The target is a Fis family transcriptional regulator from Caballeronia, or possibly one domain of it. Its binding site is mostly helical, and the binder is a 65-residue minibinder with three helices.

Target sequence: MSKTDTHASNGGAAKRPQLKRSDLLPMPAATFRAASLRNHLALVALRQGFGNAEIAGDLLKAAYLTYYICGIDADEGSLETCVAAELTIKASVAHAKMAGEWTLKSDHAHYVEKMLCQHDAQLTTLGFRTIDAAARRLSQVLEDGGMPNLASKYMRVLKQRCESPTHLVPA

Starting binder: EFFLYFLKPLTPKEVKKQMRRFLKNSPNPKKAKKEFMAVYKEFQKRFDLELSTDDVEELFEEILD

Co-folded model of the target and the binder:
């Protein structure tokens, strides 16, 4: 009988599984704090008008990772937030290229903030393997010479859901 | 290799790196310090962090020196 790292909710006559609690628990909070702080600081820098291409890139990476962590079964609100954030950040980049000013439209900044809050919630509640799988998938897309285009990806999701019986995934 | 974006702890070295990055294009370091500290104080409210706000403020003063 193992008494140490093995815990299981006992729902009847089930045997104790070999799964460790650490495989089922969120990552320790310390493991994502640097990324979360960097992302929130990037948003503040962009809103205050002293962003740059690296800062915008960090925010785009966060939006892409957030979308990929959601997966195709997530609710539409969660996916739409990531798409809106991507479009908002790309508009800021386009403006900077045209006018030399790094700014974020104030009436759209909430999409980026909402995306970052969603990202923080994912990092707090999901296991490392889920997050790592999404990061690897994103890395593969980038290595294949593609750029994520969340609007196009989301349109395919909407099309598939209209053609299939049901896709219900809580956020 | 692509060592995980999510596995980097928030050490004093990492905090200073983020301070330098945040200051890079700032036209007003004093205002930038206030904005940085406001974000960190919100972080401190939500998370159990090893570095206190006083510790972080001292690190910021080192960067401005």
């Amino acid at each position: 009988m193992s008494k140490t790292d093995t815990h299981a909710s006992n729902g009847g006559a089930a045997k104790r599984p070999q799964l460790k609690r650490s495989d089922l628990l969120p990552m320790p909070a310390a493991t994502f704090r640097a990324a979360s702080l960097r992302n929130h600081l990037a948003l503040v820098a962009l809103r205050q008008g002293f962003g740059n291409a690296e800062i915008a890139g960090d925010l785009l990476k966060a939006a892409y990772l957030t979308y990929y962590i959601c997966g195709i079964d997530a609710d539409e609100g969660s996916l739409e937030t990531c798409v809106a954030a991507e479009l908002t950040i790309k508009a800021s980049v386009a403006h900077a290229k045209m006018a030399g000013e790094w700014t974020l439209k104030s009436d759209h900044a909430h999409y980026v903030e909402k995306m970052l809050c969603q990202h923080d919630a994912q990092l707090t509640t999901l296991g490392f393997r889920t997050i790592d799988a999404a990061a690897r998938r994103l890395s593969q897309v980038l290595e294949d010479g593609g750029m994520p285009n969340l609007a196009s990806k989301y349109m395919r999701v909407l099309k598939q859901r209209c053609e299939s019986p049901t896709h219900l995934v809580p956020a | 290799e692509f060592f995980l974006y999510f596995l980097k702890p928030l050490t004093p070295k990492e905090v200073k790196k983020q301070m330098r990055r945040f200051l890079k294009n700032s036209p007003n370091p004093k205002k930038a310090k206030k904005e940085f500290m406001a974000v960190y104080k919100e972080f401190q409210k939500r998370f159990d962090l090893e570095l206190s706000t006083d510790d972080v403020e001292e690190l910021f003063e080192e960067i401005l020196d």

The site runs along the target's T31 to Q48, where nonpolar L37, L41 and V44 lie among polar residues such as R33 and R38. It also takes in loop residue F50, acidic E54, D58 and D120, and nonpolar F128, I131 and L138.

All structures and changes in binding here are computed, not measured. Each trial makes replacements in the reference, the best binder so far.

## Trial 1

Do Y5F, L10I, Q18R and K31E strengthen the binder's hold on the target?

Prediction: No, binding gets much weaker, and no reliable bound structure emerges. In the reference, Q18 on helix 2 hydrogen-bonds to the target backbone at A34 and R38, and K31 on helix 3 bonds to target Q48. Arginine beside target R38 may be repelled, though the other replacements could contribute too.

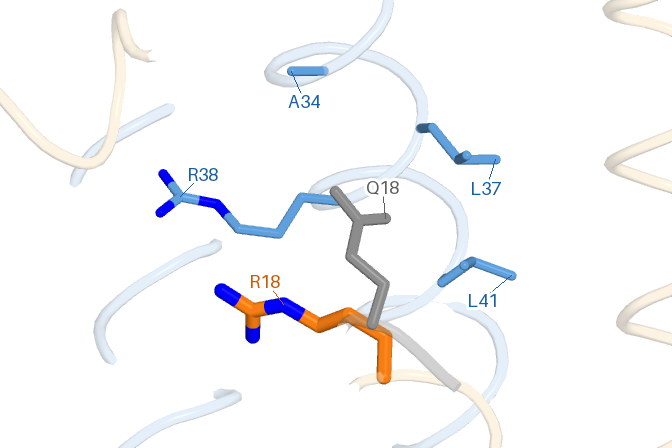
Q18R near target A34, L37 and R38, with the old side chain gray, the new one orange and target residues blue. Throughout, dashed lines are the polar contacts of just the one model drawn; only those that persist from model to model count as bonds in the text.

## Trial 2

What would you expect Y5I, L7E, L10P and F22A to do to binding?

Prediction: Probably weaken it greatly, leaving no dependable placement. Binder L7 lies against target T31 and F128, a poor setting for a charge. F22 on helix 2 covers target L41, V44, A45 and F50, which alanine is likely too small to do.

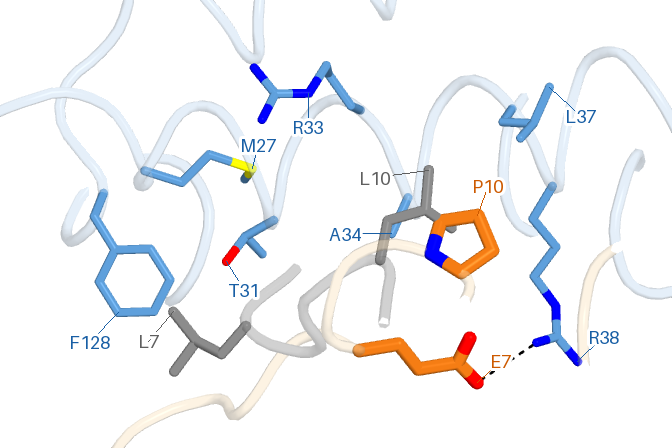
L10P and L7E near target T31, R33, A34, L37 and F128.

## Trial 3

Is the F22L, E35D, Y40L variant worth synthesizing for tighter binding?

Prediction: No, it probably binds far worse, and its position is unresolved. On helix 3, E35 touches target V44 and Q48, and Y40 touches target L37. All three replacements shorten a contacting side chain, plausibly leaving gaps.

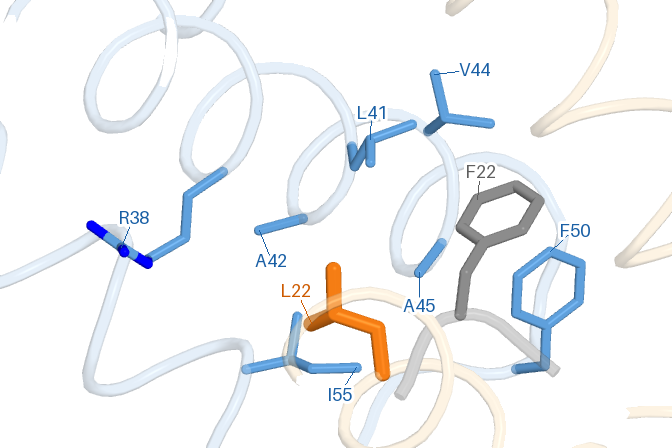
F22L near target L41, V44, A45 and F50.

## Trial 4

Claim: F6Y, L7V, E14L and F22V make a better binder than the reference. Agree or disagree?

Prediction: Disagree; it binds far worse, with no trustworthy complex. F6 on helix 1 rests on target I131, where a hydroxyl may be unwelcome. Valines at binder positions 7 and 22 also offer less nonpolar surface.

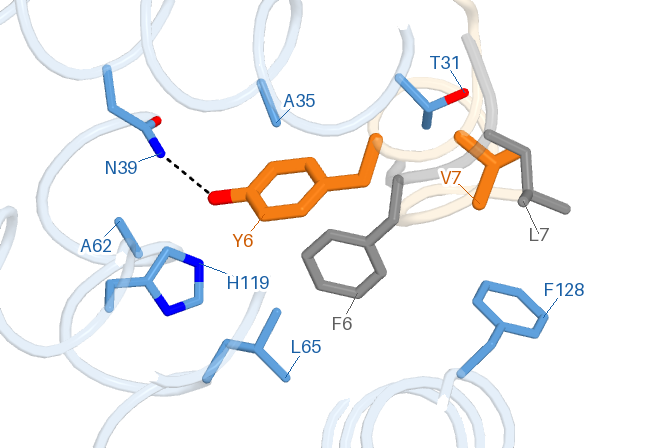
F6Y and L7V near target T31, L65, H119 and F128.

## Trial 5

Do P9N, L10N and Y40S tighten the binder's grip?

Prediction: No, it weakens sharply, and no clear binding arrangement remains. Binder P9 only grazes the target, but its loop neighbour L10 lies on target R33, A34 and L37. Small polar residues at binder positions 10 and 40 probably leave target L37 poorly covered.

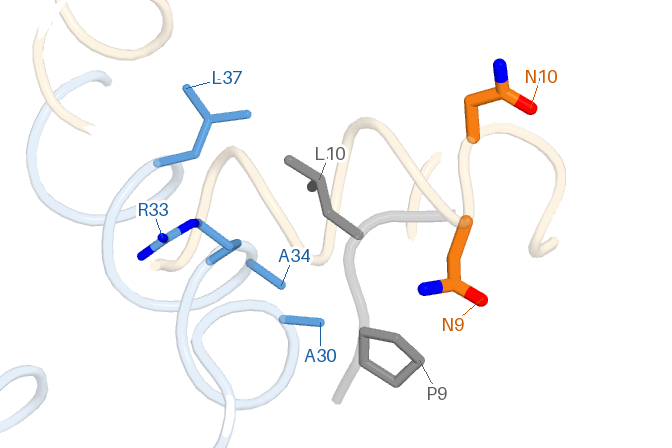
L10N and P9N, laid onto the reference's pose, near target A30, R33, A34 and L37.

## Trial 6

How would you expect S26K, E35Q and R46M to affect binding, if at all?

Prediction: Probably weaken it greatly. Binder K26 still touches target F50, and Q35 gains a hydrogen bond to target Q48, but binder K31 loses its own and N25 stops resting on target F50. Neutral M46 on helix 3 gives up the salt bridge to target D120. The losses apparently outweigh the gain.

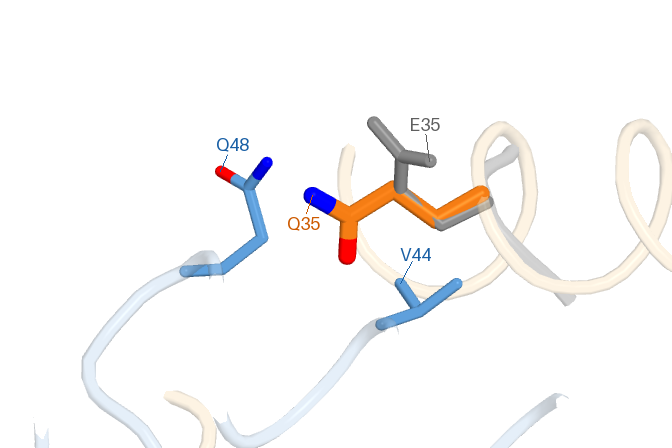
E35Q beside target V44 and Q48.

## Trial 7

Is the P9L, R21G, R46H variant worth making for higher affinity?

Prediction: No, it likely binds much worse and cannot be placed reliably. Binder R21 pairs with target E54 and D58 despite the like charge of target R38 nearby, and R46 pairs with target D120. Neither replacement offers a dependable positive charge, and glycine may destabilize helix 2.

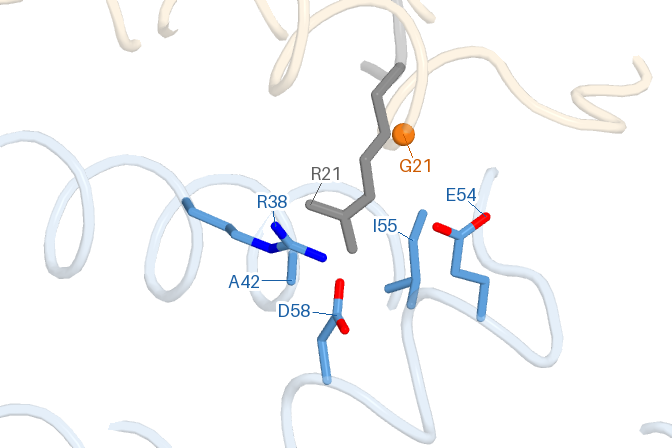
R21G near target R38, E54 and D58.

## Trial 8

Claim: F6N, F22W and P27V improve on the reference. Agree or disagree?

Prediction: Disagree; binding is far weaker. Binder W22 keeps the same partners as phenylalanine. However, N6 loses target I131, and loop residues V27 and S26 both come away from target F50. These losses may matter more than the larger ring.

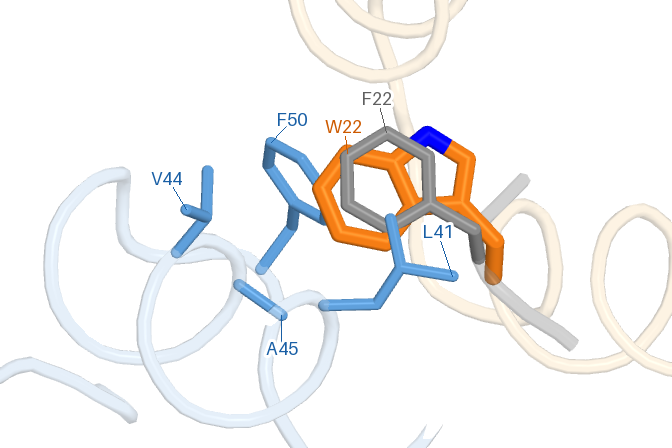
F22W against target L41, V44, A45 and F50.

## Trial 9

Do F6L, F36I and F47T strengthen binding?

Prediction: No, it gets far weaker, with no credible bound structure. These binder phenylalanines meet target I131, L41, and F32 with R33, respectively. Smaller side chains may not fill the same spaces, even when nonpolar.

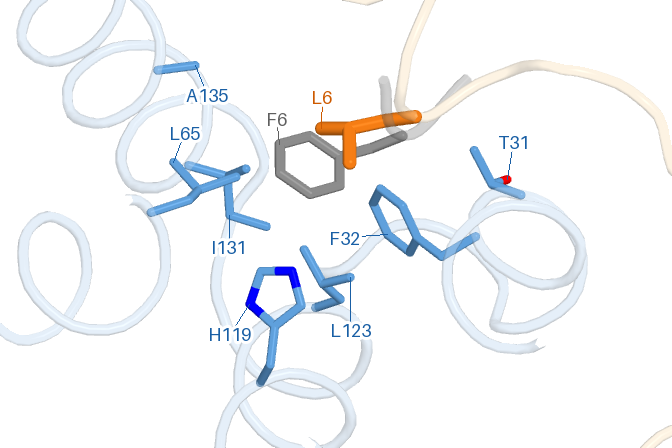
F6L near target F32, L65, L123, I131 and A135.

## Trial 10

What do you expect from K8H, E14K and L49V?

Prediction: Probably much weaker binding, without a well-defined complex. Binder K8 hardly reaches the target, E14 touches target A34, and loop residue L49 rests on target R33. Reversing a charge near an arginine-bearing target helix could hurt, but these modest contacts do not explain so large a drop.

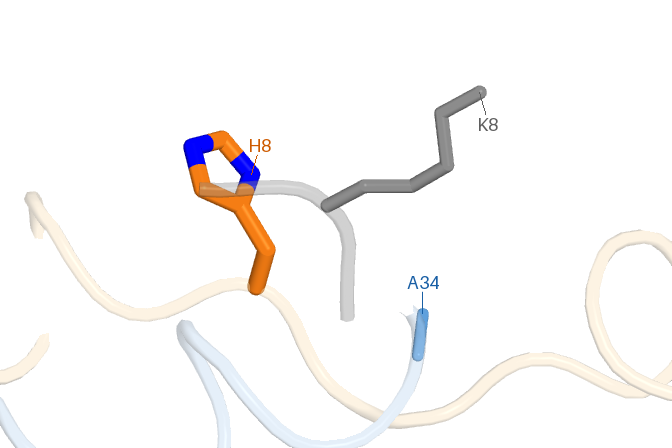
K8H, laid onto the reference's pose, near target A34.

## Trial 11

Would L10M, P27K and F36K be worth synthesizing for tighter binding?

Prediction: No, the variant probably binds far worse, and its placement is uncertain. Binder P27 and F36 rest on target F50 and L41. Lysines bring charge to both nonpolar contacts, a likelier culprit than the milder L10M.

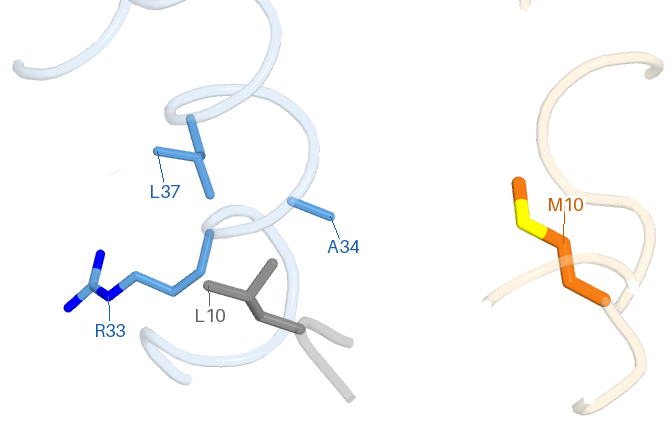
L10M, laid onto the reference's pose, near target R33, A34 and L37.

## Trial 12

Claim: F2W, F43M and F47Y make a better binder than the reference. Agree or disagree?

Prediction: Agree, it binds better. On helix 1, F2 only brushes target K61, whereas the larger W2 reaches nonpolar target L138. Flexible M43 on helix 3 keeps target R33, S36 and L37, while loop residue Y47 keeps R33 but loses F32. The added tryptophan contact is a plausible source of the gain, though it is not tested alone. All three replacements enter the reference.

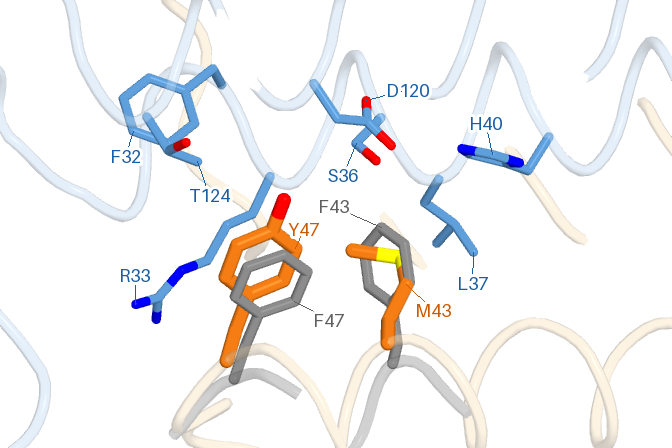
F43M and F47Y near target F32, R33, S36 and L37.

## Trial 13

Do Q18M, R46H and D48W strengthen the binder's hold?

Prediction: No, binding gets much weaker. Binder M18 spreads onto target L41 and W48 settles against target R33. But M18 loses glutamine's hydrogen bonds, H46 loses target D120, and binder L10 and R21 lose packing against target R33 and R38, respectively. The added nonpolar contact seems not to compensate.

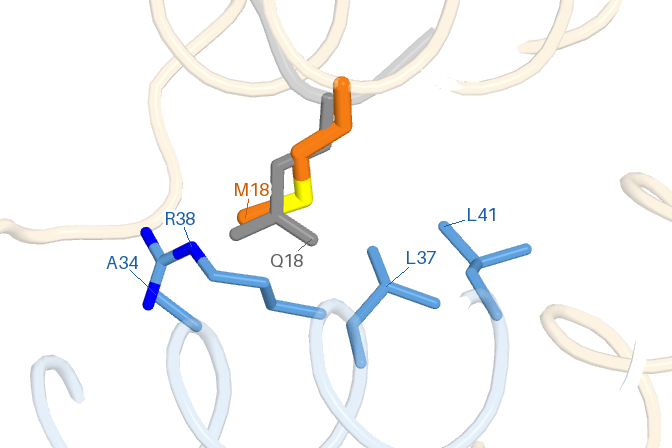
Q18M beside target A34, L37, R38 and L41.

## Trial 14

What would Y5R, L7D, K8I and R46D do to binding strength?

Prediction: Probably reduce it greatly. Binder Y5 rests on target R38 in the reference, but the binder now sits differently, with no lasting contact from positions 5, 7 or 8. Binder D46 pairs with target R38 instead of D120. Charges on helix 1 and the reversal at position 46 may both disfavor the earlier arrangement.

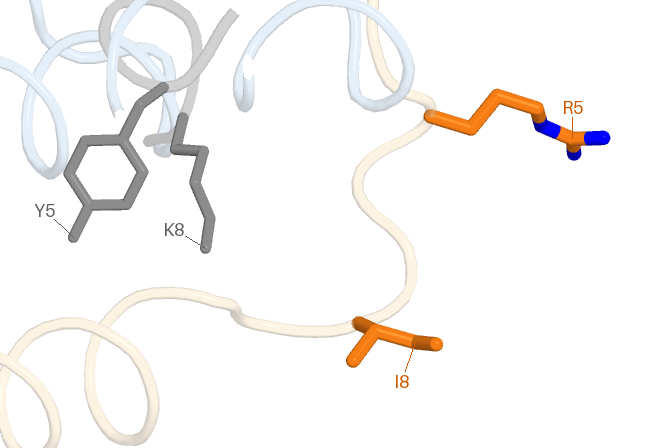
Y5R and K8I, with the old binder laid onto the new pose and no target residue close enough to draw.

## Trial 15

Is the R21I, N25D, R46I, L49F variant worth synthesizing for a tighter complex?

Prediction: No, it probably binds much worse. The isoleucines forfeit the salt bridges to target E54, D58 and D120, the likeliest cost. Binder D25 trades target F50 and the G51 backbone for a hydrogen bond to N52, while F49 stays on target R33. New contacts from binder V39, M43 and Y47 appear insufficient.

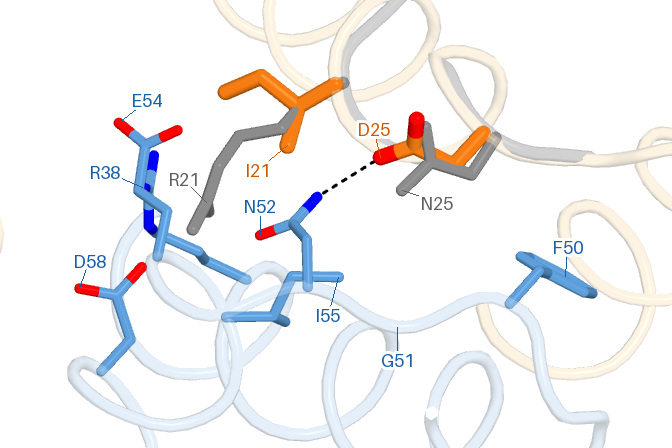
R21I and N25D near target R38, F50, N52, E54 and D58.

## Trial 16

Claim: N25D, E35L, M43A and D48G beat the reference. Agree or disagree?

Prediction: Disagree; it is about equal, so the reference stays. Binder L35 extends from target V44 to Q48 and F50, and V39 gains target H40 and V44. Meanwhile, A43 loses its packing, G48 loses a backbone hydrogen bond to target R33, and D25 again switches to target N52. Gains and losses may cancel.

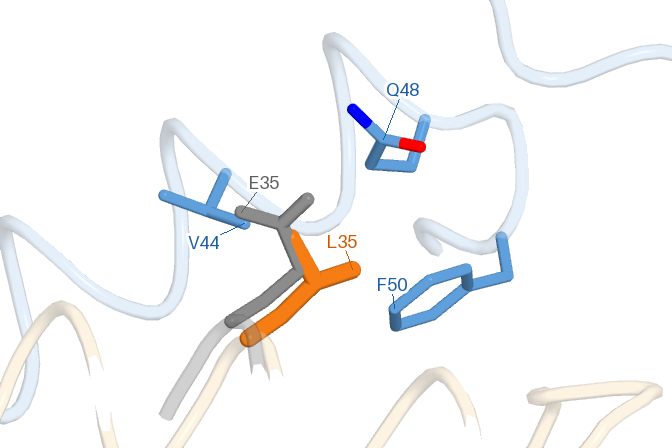
E35L against target V44, Q48 and F50.

## Trial 17

Do L7F, K8M, N25A and E35L strengthen how the binder holds the target?

Prediction: Yes, they strengthen binding. Where the reference's L7 and K8 only skim the surface, F7 lies against target T31 and F128, and M8 against target A34. Binder L35 again spans target V44, Q48 and F50, while F6 gains target F128 and V39 gains H40 and V44. Binder A25 gives up the hydrogen bond to target G51, Y5 leaves target R38, and F22 leaves V44. Broader nonpolar coverage probably outweighs these losses, and all four replacements are kept.

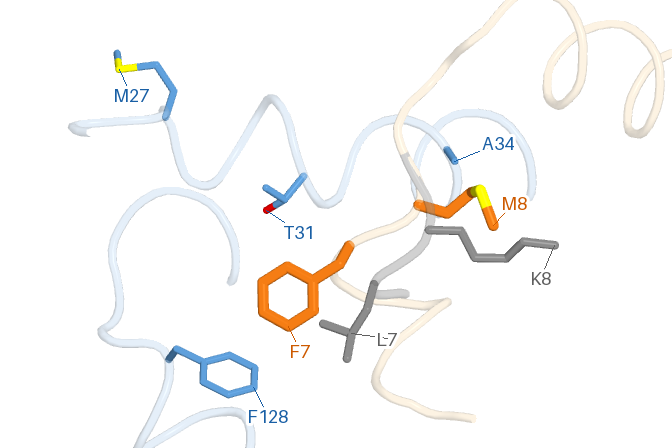
L7F and K8M near target T31, A34 and F128.

## What this target wants

The best design carries F2W, L7F, K8M, N25A, E35L, F43M and F47Y, and is predicted to bind better than the start, in a well-defined complex.

Final binder: EWFLYFFMPLTPKEVKKQMRRFLKASPNPKKAKKLFMAVYKEMQKRYDLELSTDDVEELFEEILD

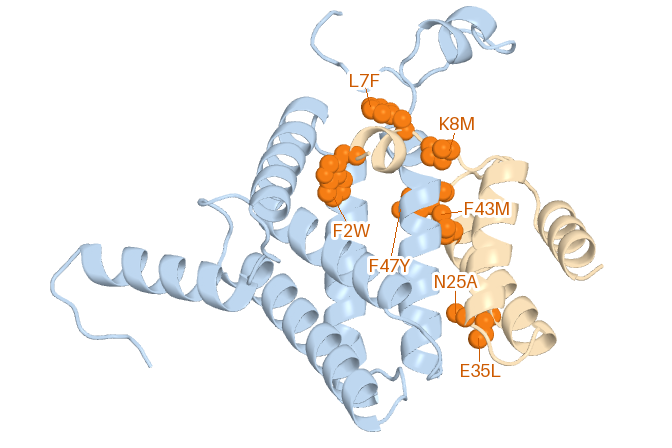
The final complex, with the target pale blue, the binder pale orange and side chains that differ from the start as orange spheres.

Because replacements come in groups, each position's role is inferred. The predictions favor aromatic residues on binder helix 1. In the final model, W2 meets target L65, A135 and L138; F6 meets L65, L123, F128 and I131; and F7 meets T31 and F128. Binder Y5 hydrogen-bonds to target N39 and H119.

They also favor nonpolar cover along the target's central helix and the following loop: binder M8 and L10 around target A34, and F22, P27, L35, F36 and V39 across target L41, V44 and F50. Every variant replacing binder L10 or F22 is predicted to fare far worse, whereas positions 25 and 43 seem more tolerant.

Polar residues are favored where they have partners: binder Q18 at the target backbone, R21 at target E54 and D58, and K31 at target Q48. Every variant replacing binder R46 also fares far worse, although its bridge to target D120 is not among the final model's contacts.

The predictions argue against shrinking the main aromatic side chains, putting charges on nonpolar patches, and trading paired polar residues for hydrophobic bulk.